User: What is the target, and where does the binder sit on it?

Expert: It is a bacterial protein containing the C-terminal domain of MdoG, a periplasmic glucan biosynthesis protein. The modelled site covers several strands and their adjoining loops. None of these binders has been made or tested, so every structure and binding effect is a prediction.

User: The binder is a nanobody, numbered sequentially along its chain rather than by an antibody scheme.

Target: MPDQNPELGTVQATRTGIGGVVGQPRTYFSWRFAVDFSGGTLSMMDRHAGVEAVVSASRGEVELVSARPLHSINGFRAMFDLVPDDSTDPIDIRLYLRLGTQALTETWLYQYHPPAPEARPL

Starting nanobody: QVQLQESGGGLVQAGGSLRLSCKASGIIFSIYDMTWYRQAPGKERELVALITSEGLPSTVDSVKGRFTISRDNVQNTVYLEMNNLKPEDTAVYYCNANRWELRIDYWGQGTQVTVSS

Backbone model:
Amino acid sequence: MPDQNPELGTVQATRTGIGGVVGQPRTYFSWRFAVDFSGGTLSMMDRHAGVEAVVSASRGEVELVSARPLHSINGFRAMFDLVPDDSTDPIDIRLYLRLGTQALTETWLYQYHPPAPEARPL
Amino acid sequence: QVQLQESGGGLVQAGGSLRLSCKASGIIFSIYDMTWYRQAPGKERELVALITSEGLPSTVDSVKGRFTISRDNVQNTVYLEMNNLKPEDTAVYYCNANRWELRIDYWGQGTQVTVSS
């Protein structure tokens, strides 16, 4: 039999902005991503389930990774910060949500174009 | 030696279809994410599609609904089925095997896809 695709949650929104921890001084540049997922098995998840975000970037460093319920869409918000390297070349990023070994969402793909280092806030 | 060898490119009229293949050797294929990129002359290389080592596919918005990525872990091959091709899909298409968290990626040499109007 062919493999069946599980019903996967889909991306509802992508938001970006300056990274860091609110209320703390910033000592380096980072860029924050918030990616909202809903649908599929996410709509039936226990809100305290161990849903995690899996993030990889082709360059730079990924930090502050989280996945939290987002009640307004009956889904989850994944968040992470990217600390780009000194290049202005694009950085490819992928992200999805999982529970244990089970993928819960489609894979979000994004090509980030970092500003030149001299143009970065901080 | 790690080798990724693309095939299946060519000339096709708009609205047509092509299937690209990329055969991998020298890696444990099943643990790598596989990615297709493309690069048109004078443009930067852009991501097109990815399939995770677990077999979960994804495509960028510009080709969603027209392109399908799949993999065969027995044949160590990743595929890109391209339907309803448009002149703007003309590019060299590259296969990439990656484990970015380990700072590993490998590239094929590319295959030309040309879509005429």

How do they meet?

Expert: The nanobody's D33, L50, N98, W100 and E101 surround target R94, while its L47, L50, S58 and V60 rest against target L109. Framework residues Y37 and E44 hydrogen-bond to target D92 and H113, respectively. This design is the first reference, meaning the best so far, against which a candidate is judged.

User: What are the nanobody replacements L56S and S58N likely to do to binding?

Expert: Likely enhance it, and both enter the reference. In CDR2, L56 only lies against target A103, whereas serine touches target Y96 and hydrogen-bonds to the target's T105 backbone and to T107. Binder N58 keeps its predecessor's contacts. The pose shifts, bringing binder T52 against target Y96 and T107 while Y37 and E44 lose their hydrogen bonds. A small hydroxyl side chain seems suited to this exposed backbone, though neither replacement is tried alone.

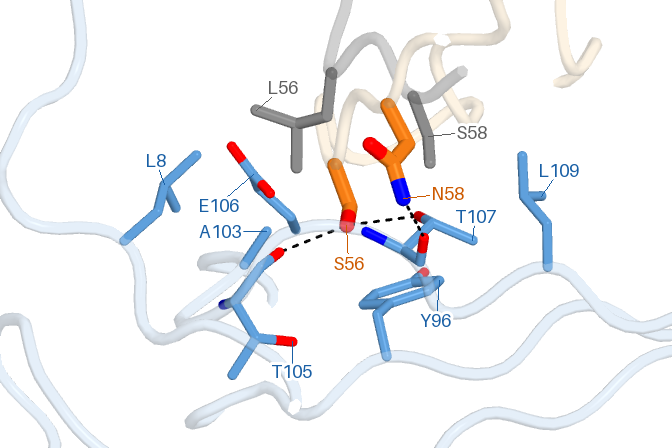
L56S and S58N near target Y96, A103, T105, T107 and L109, with old side chains gray, new ones orange and target residues blue. Throughout, dashed lines are the polar contacts of just the one model drawn; the text goes by what most predictions agree on, which may be fewer bonds.

User: Does the candidate with L50W and W100I lose affinity for the target?

Expert: Yes, a great deal of predicted affinity is lost. In the reference, CDR2's L50 touches target R94, T107 and L109, and CDR3's W100 spreads over target S56 to S58, D92 and R94. The candidate cannot be placed reliably. Tryptophan may crowd position 50, or isoleucine may cover too little at 100.

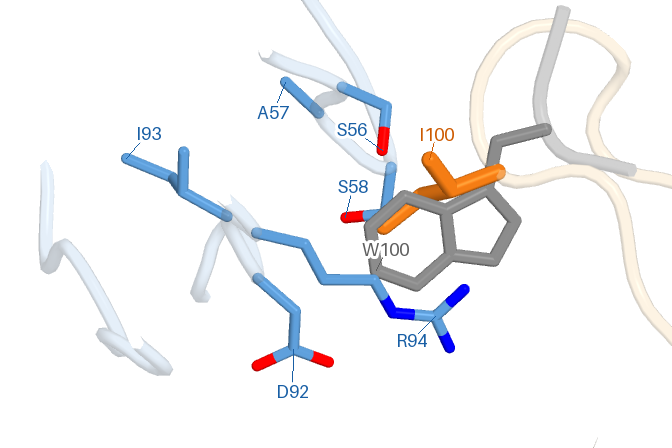
W100I laid onto the reference pose, beside target S56 to S58 and D92 to R94.

User: Do L50Y and R103L reduce the binder's affinity?

Expert: Yes, they are predicted to reduce it sharply. Binder L50 again gives way to a bulky ring, and CDR3 loses the arginine that hydrogen-bonds to the backbone of target S58. A leucine side chain cannot make that bond, but without a dependable pose either replacement could be responsible.

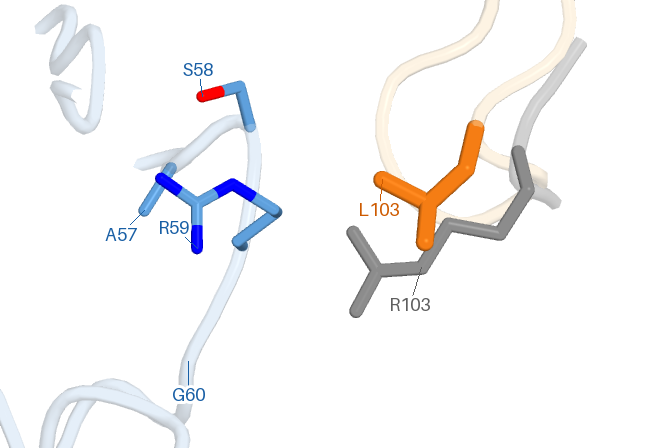
R103L laid onto the reference pose, beside target A57 to G60.

User: Tell me whether N98E with W100E loses or gains affinity relative to the reference.

Expert: It loses heavily in the prediction, and no convincing complex emerges. In the reference's CDR3, N98 hydrogen-bonds to target R94 and W100 supplies a broad contact surface. Glutamates might seem to suit that arginine, but they remove the ring and add negative charge near target D92, which may explain the loss.

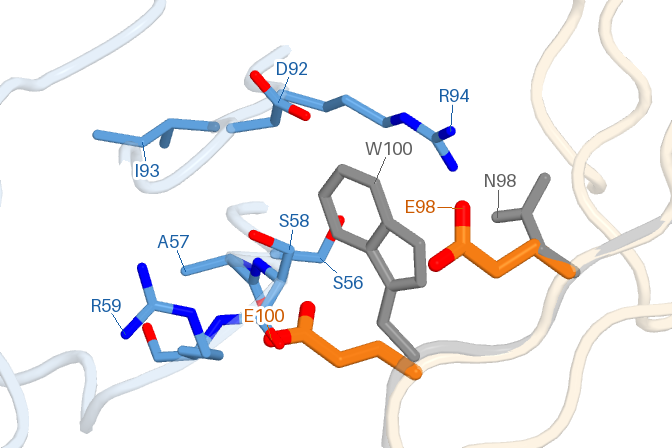
N98E and W100E laid onto the reference pose, near target S56 to R59 and D92 to R94.

User: Would L50T with P57Q hurt the binder's grip on the target?

Expert: Yes, it is expected to weaken binding greatly. CDR2's P57 rests on target L8 and pairs its backbone with that of target T107. The candidate's placement is uncertain, but glutamine could loosen a loop that proline stiffens, and threonine offers less nonpolar surface than binder L50.

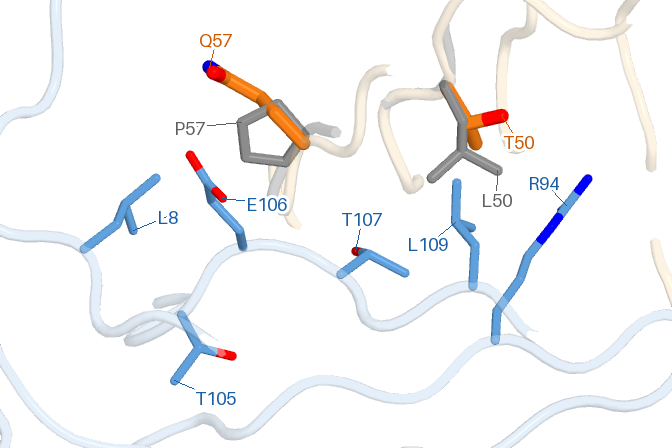
L50T and P57Q laid onto the reference pose, near target L8, R94, T107 and L109.

User: If the reference acquires G55I and D105S, which direction would binding move?

Expert: Upward, most likely, and both are carried forward. Position 55 in CDR2 only grazes target A103 before and after, and position 105 in CDR3 has no lasting contact, so their own contacts do not explain the gain. Elsewhere, binder R103 now lies against target R59, hydrogen-bonds to the G60 backbone and forms a salt bridge with E61, while binder N98 loses its bond to target R94. The benefit may be indirect.

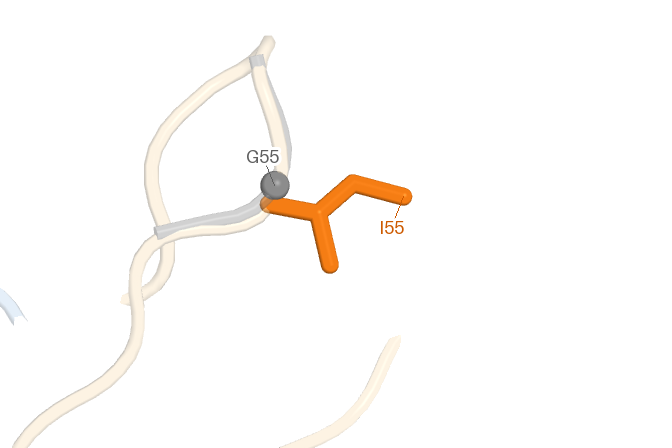
G55I, with no target residue near enough to be drawn.

User: What are D33Q and T52F likely to do to binding?

Expert: Likely diminish it severely, leaving no trustworthy pose. CDR1's D33 forms a salt bridge with target R94, and CDR2's T52 sits against target R94 and Y96. Glutamine removes the charge, while phenylalanine may be too large for the space. Their effects cannot be separated here.

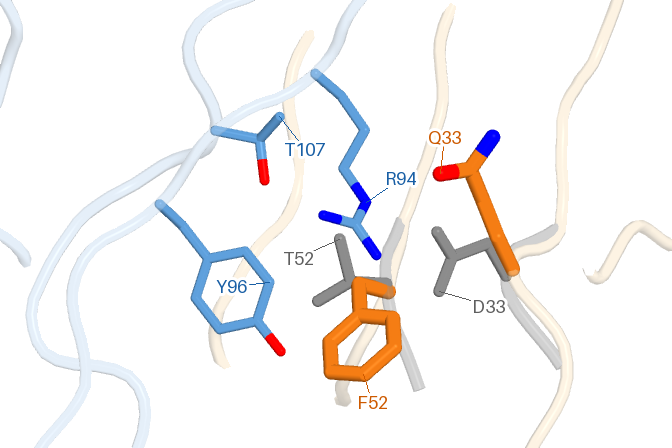
D33Q and T52F laid onto the reference pose, near target R94, Y96 and T107.

User: Does the R103Y candidate lose affinity?

Expert: Yes, predicted affinity is lost. Tyrosine only brushes target S58 to G60, giving up arginine's hydrogen bond to the G60 backbone and its salt bridge with target E61. This edge of the site appears to favor a long, positive side chain over a neutral ring.

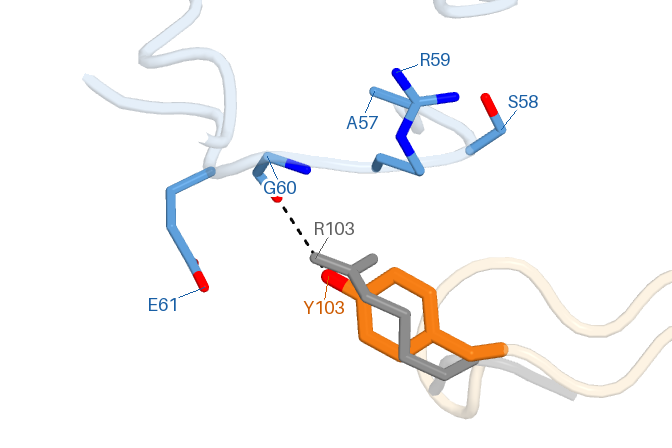
R103Y beside target A57 to E61.

User: Do S56T and N58D reduce the binder's affinity?

Expert: Yes, computed affinity falls steeply, although both look conservative. Binder S56 and N58 both hydrogen-bond to the backbone of target T107. Threonine's extra methyl group might disturb that close fit, and aspartate cannot donate a hydrogen bond as asparagine can. With no settled pose, both explanations remain guesses.

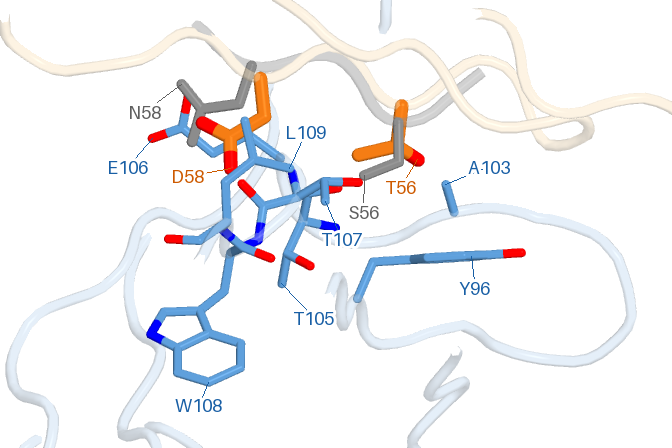
S56T and N58D laid onto the reference pose, near target Y96 and T105 to L109.

User: Does D33G with E54D lose or gain affinity relative to the reference?

Expert: It is predicted to lose a great deal. Binder D33 pairs with target R94, while CDR2's E54 pairs with target R98, hydrogen-bonds to Y96 and touches T101. The candidate has no reliable placement, but glycine removes one charge and the shorter aspartate may hold the other out of reach.

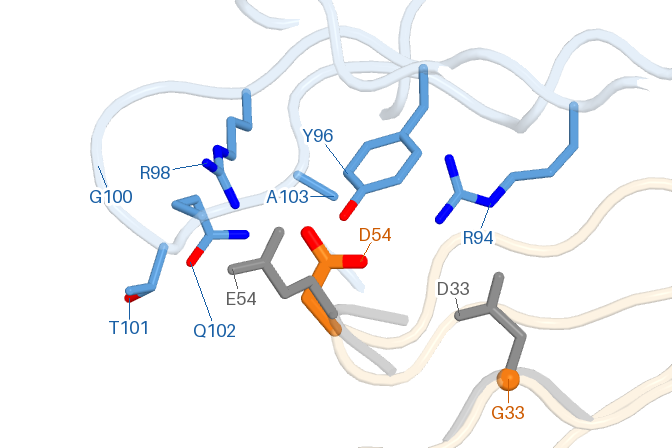
D33G and E54D laid onto the reference pose, near target R94, Y96, R98 and T101.

User: Would P57V hurt the binder's grip?

Expert: Yes, modelled binding is far weaker. Valine keeps the backbone hydrogen bond with target T107 but loses proline's contact with target L8. That suggests the ring itself matters, through its fit or its restraint of CDR2, which is also consistent with the candidate containing P57Q.

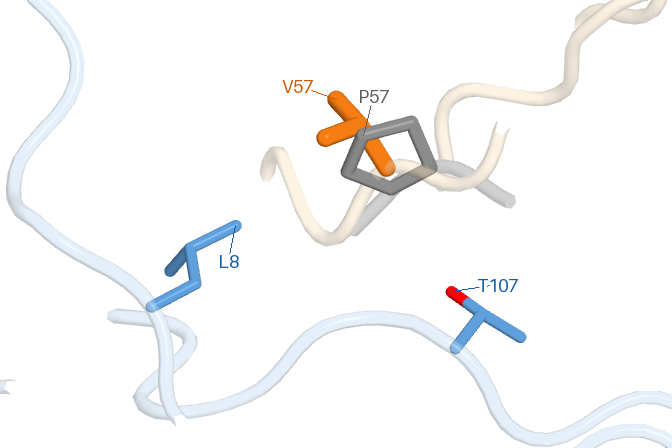
P57V beside target L8 and T107.

User: If the reference acquires E54T, which way would binding move?

Expert: Far downward, most likely. Threonine still touches and hydrogen-bonds to target Y96, but loses the salt bridge with target R98 and the contact with T101. Binder W100 and R103 also lose some packing. A hydrogen bond alone seems unable to stand in for glutamate's charge and reach.

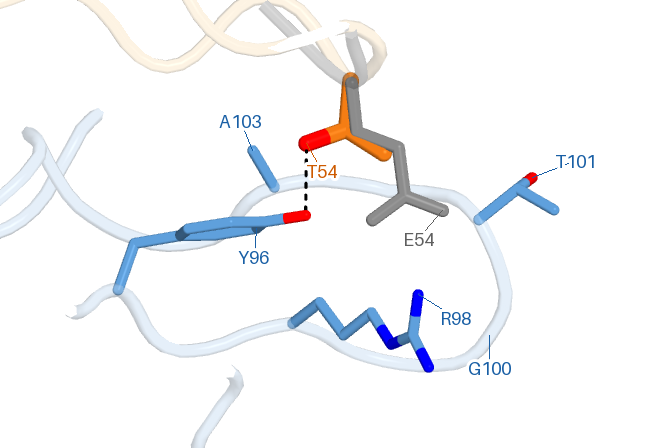
E54T beside target Y96, R98 and T101.

User: What are I55Y and R103W likely to do to binding?

Expert: Likely diminish it. Binder position 55 still just skims target A103, while tryptophan at 103 hardly reaches target S58 and loses the bonds to G60 and E61. The resemblance to R103Y points toward the missing arginine, though I55Y may contribute.

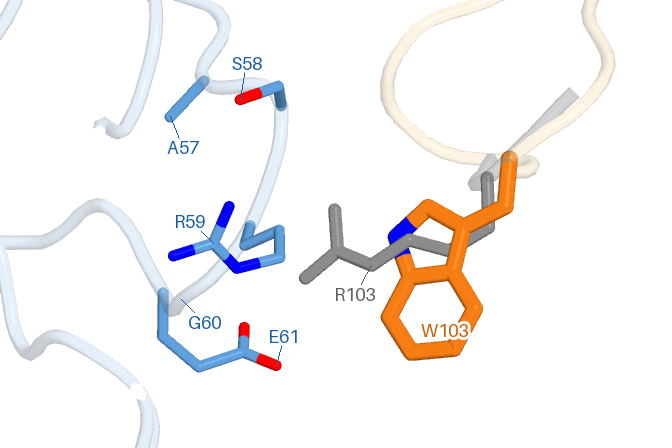
R103W beside target A57 to E61.

User: Does the T59I candidate lose affinity?

Expert: No, predicted affinity is about the same, and the reference stays. CDR2's T59 has only a marginal contact with target L109, and isoleucine makes no consistent one. Binder L47 comes to rest on L109 without evident benefit. Position 59 appears peripheral.

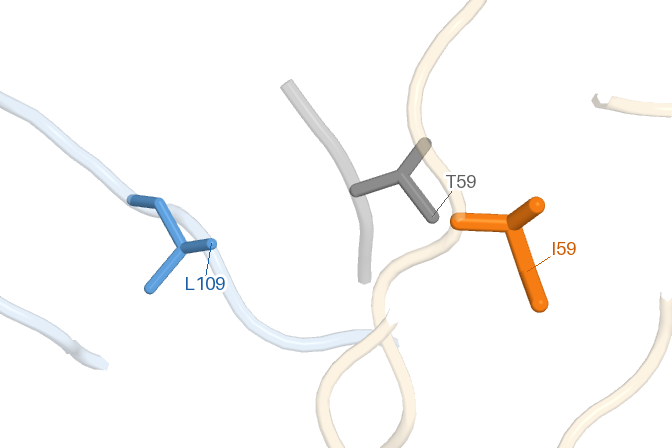
T59I near target L109.

User: Do D33W and I55L reduce the binder's affinity?

Expert: Yes, they are expected to reduce it drastically, and the pose is unresolved. I55L is a mild change at the rim, whereas D33W trades the salt bridge with target R94 for a large ring. That is the likelier cause, although D33 is not changed alone in any of these candidates.

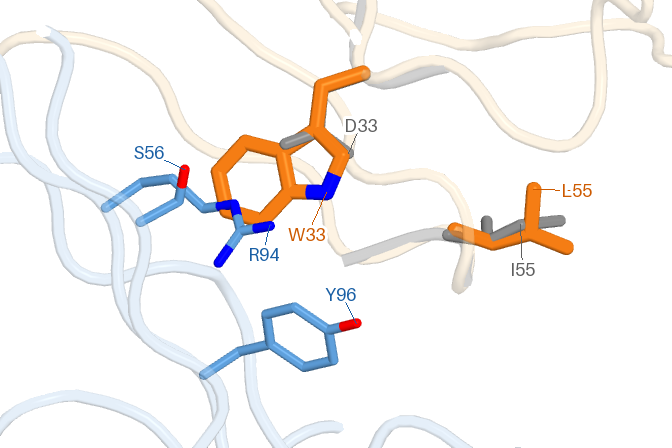
D33W and I55L laid onto the reference pose, near target S56, R94 and Y96.

User: Tell me whether T52Q loses or gains affinity relative to the reference.

Expert: It loses much of its predicted affinity. Glutamine gains a hydrogen bond to target T107 but gives up threonine's fit against target R94 and Y96, and binder E54 loses its hold on target Y96 and R98. New framework contacts from Y37 and E44 do not compensate. The longer side chain probably disrupts its neighbors.

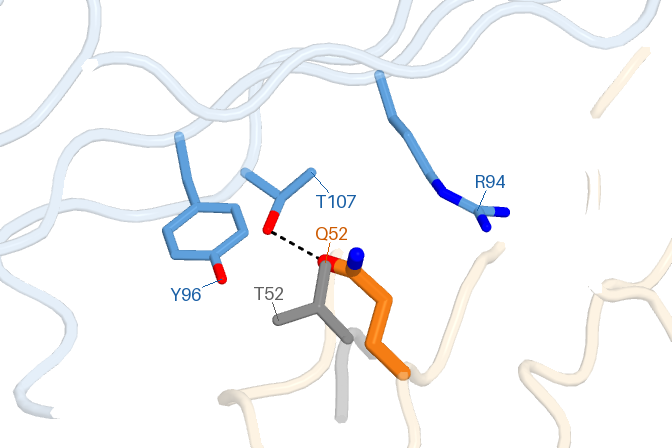
T52Q beside target R94, Y96 and T107.

User: Would N58G hurt the binder's grip?

Expert: No, it is predicted to improve it, and this candidate becomes the reference. Glycine gives up asparagine's hydrogen bond to the target T107 backbone and only brushes T107 and L109. In exchange, framework Y37 regains its packing and hydrogen bond with target D92, and binder L47 settles on target L109. Removing the side chain may let the framework approach more closely.

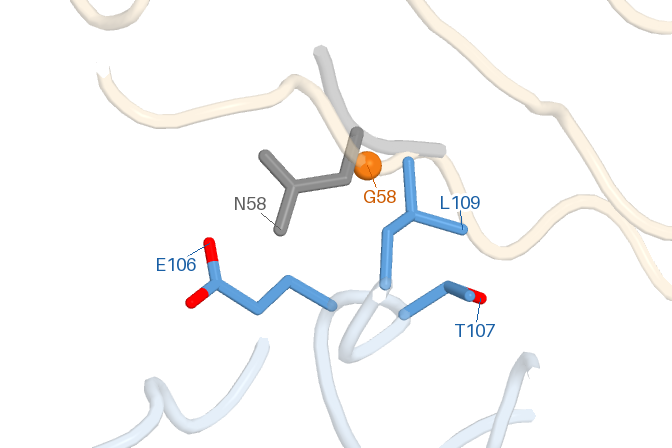
N58G beside target E106, T107 and L109.

User: If the reference acquires R103K, which direction would binding move?

Expert: Probably nowhere; the prediction is roughly flat, so arginine stays. Lysine only lightly touches target G60 and E61, without arginine's hydrogen bond or salt bridge. Since tyrosine fares worse, a flexible positive side chain near E61 may matter more than those exact bonds.

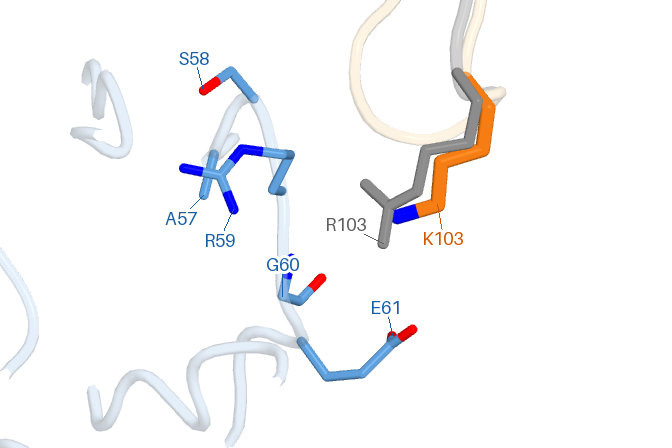
R103K beside target A57 to E61.

User: Which design is best overall?

Expert: The one carrying G55I, L56S, S58G and D105S, with position 58 reached by way of asparagine. It is predicted to bind far better than the start, and its interface is modelled with confidence.

Final nanobody: QVQLQESGGGLVQAGGSLRLSCKASGIIFSIYDMTWYRQAPGKERELVALITSEISPGTVDSVKGRFTISRDNVQNTVYLEMNNLKPEDTAVYYCNANRWELRISYWGQGTQVTVSS

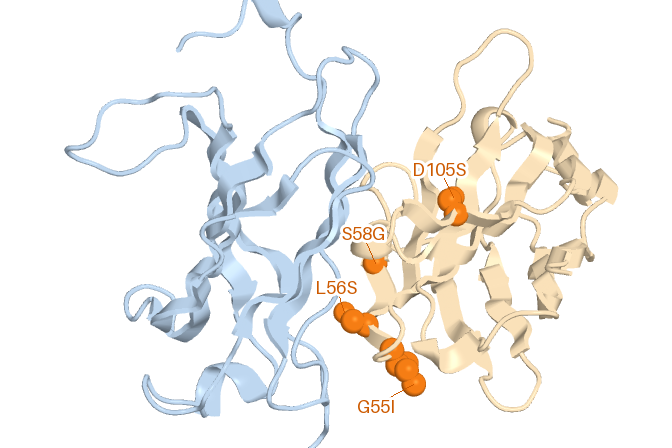
The final complex, with the target pale blue, the binder pale orange and side chains that differ from the start as orange spheres.

User: What does this target want from a binder?

Expert: The predictions favor acidic partners for its arginines: binder D33 for target R94, and binder E54 for target R98. They also favor a compact CDR2, with T52 against target Y96, S56 bonding to the target backbone at T105 and T107, and P57 on target L8. Glycine at binder position 58 appears to help framework Y37 and L47 reach target D92 and L109. Binder L50 and W100 supply nonpolar surface around target R94, and position 103 suits arginine or lysine near target E61.

Single replacements support the preferences at binder positions 52, 54, 57, 58 and 103, while those at 33, 50, 56 and 100 rest on paired changes. The predictions argue against removing either acid, enlarging T52, replacing P57 or putting an aromatic ring at 103, and more tentatively against altering L50, S56 or W100.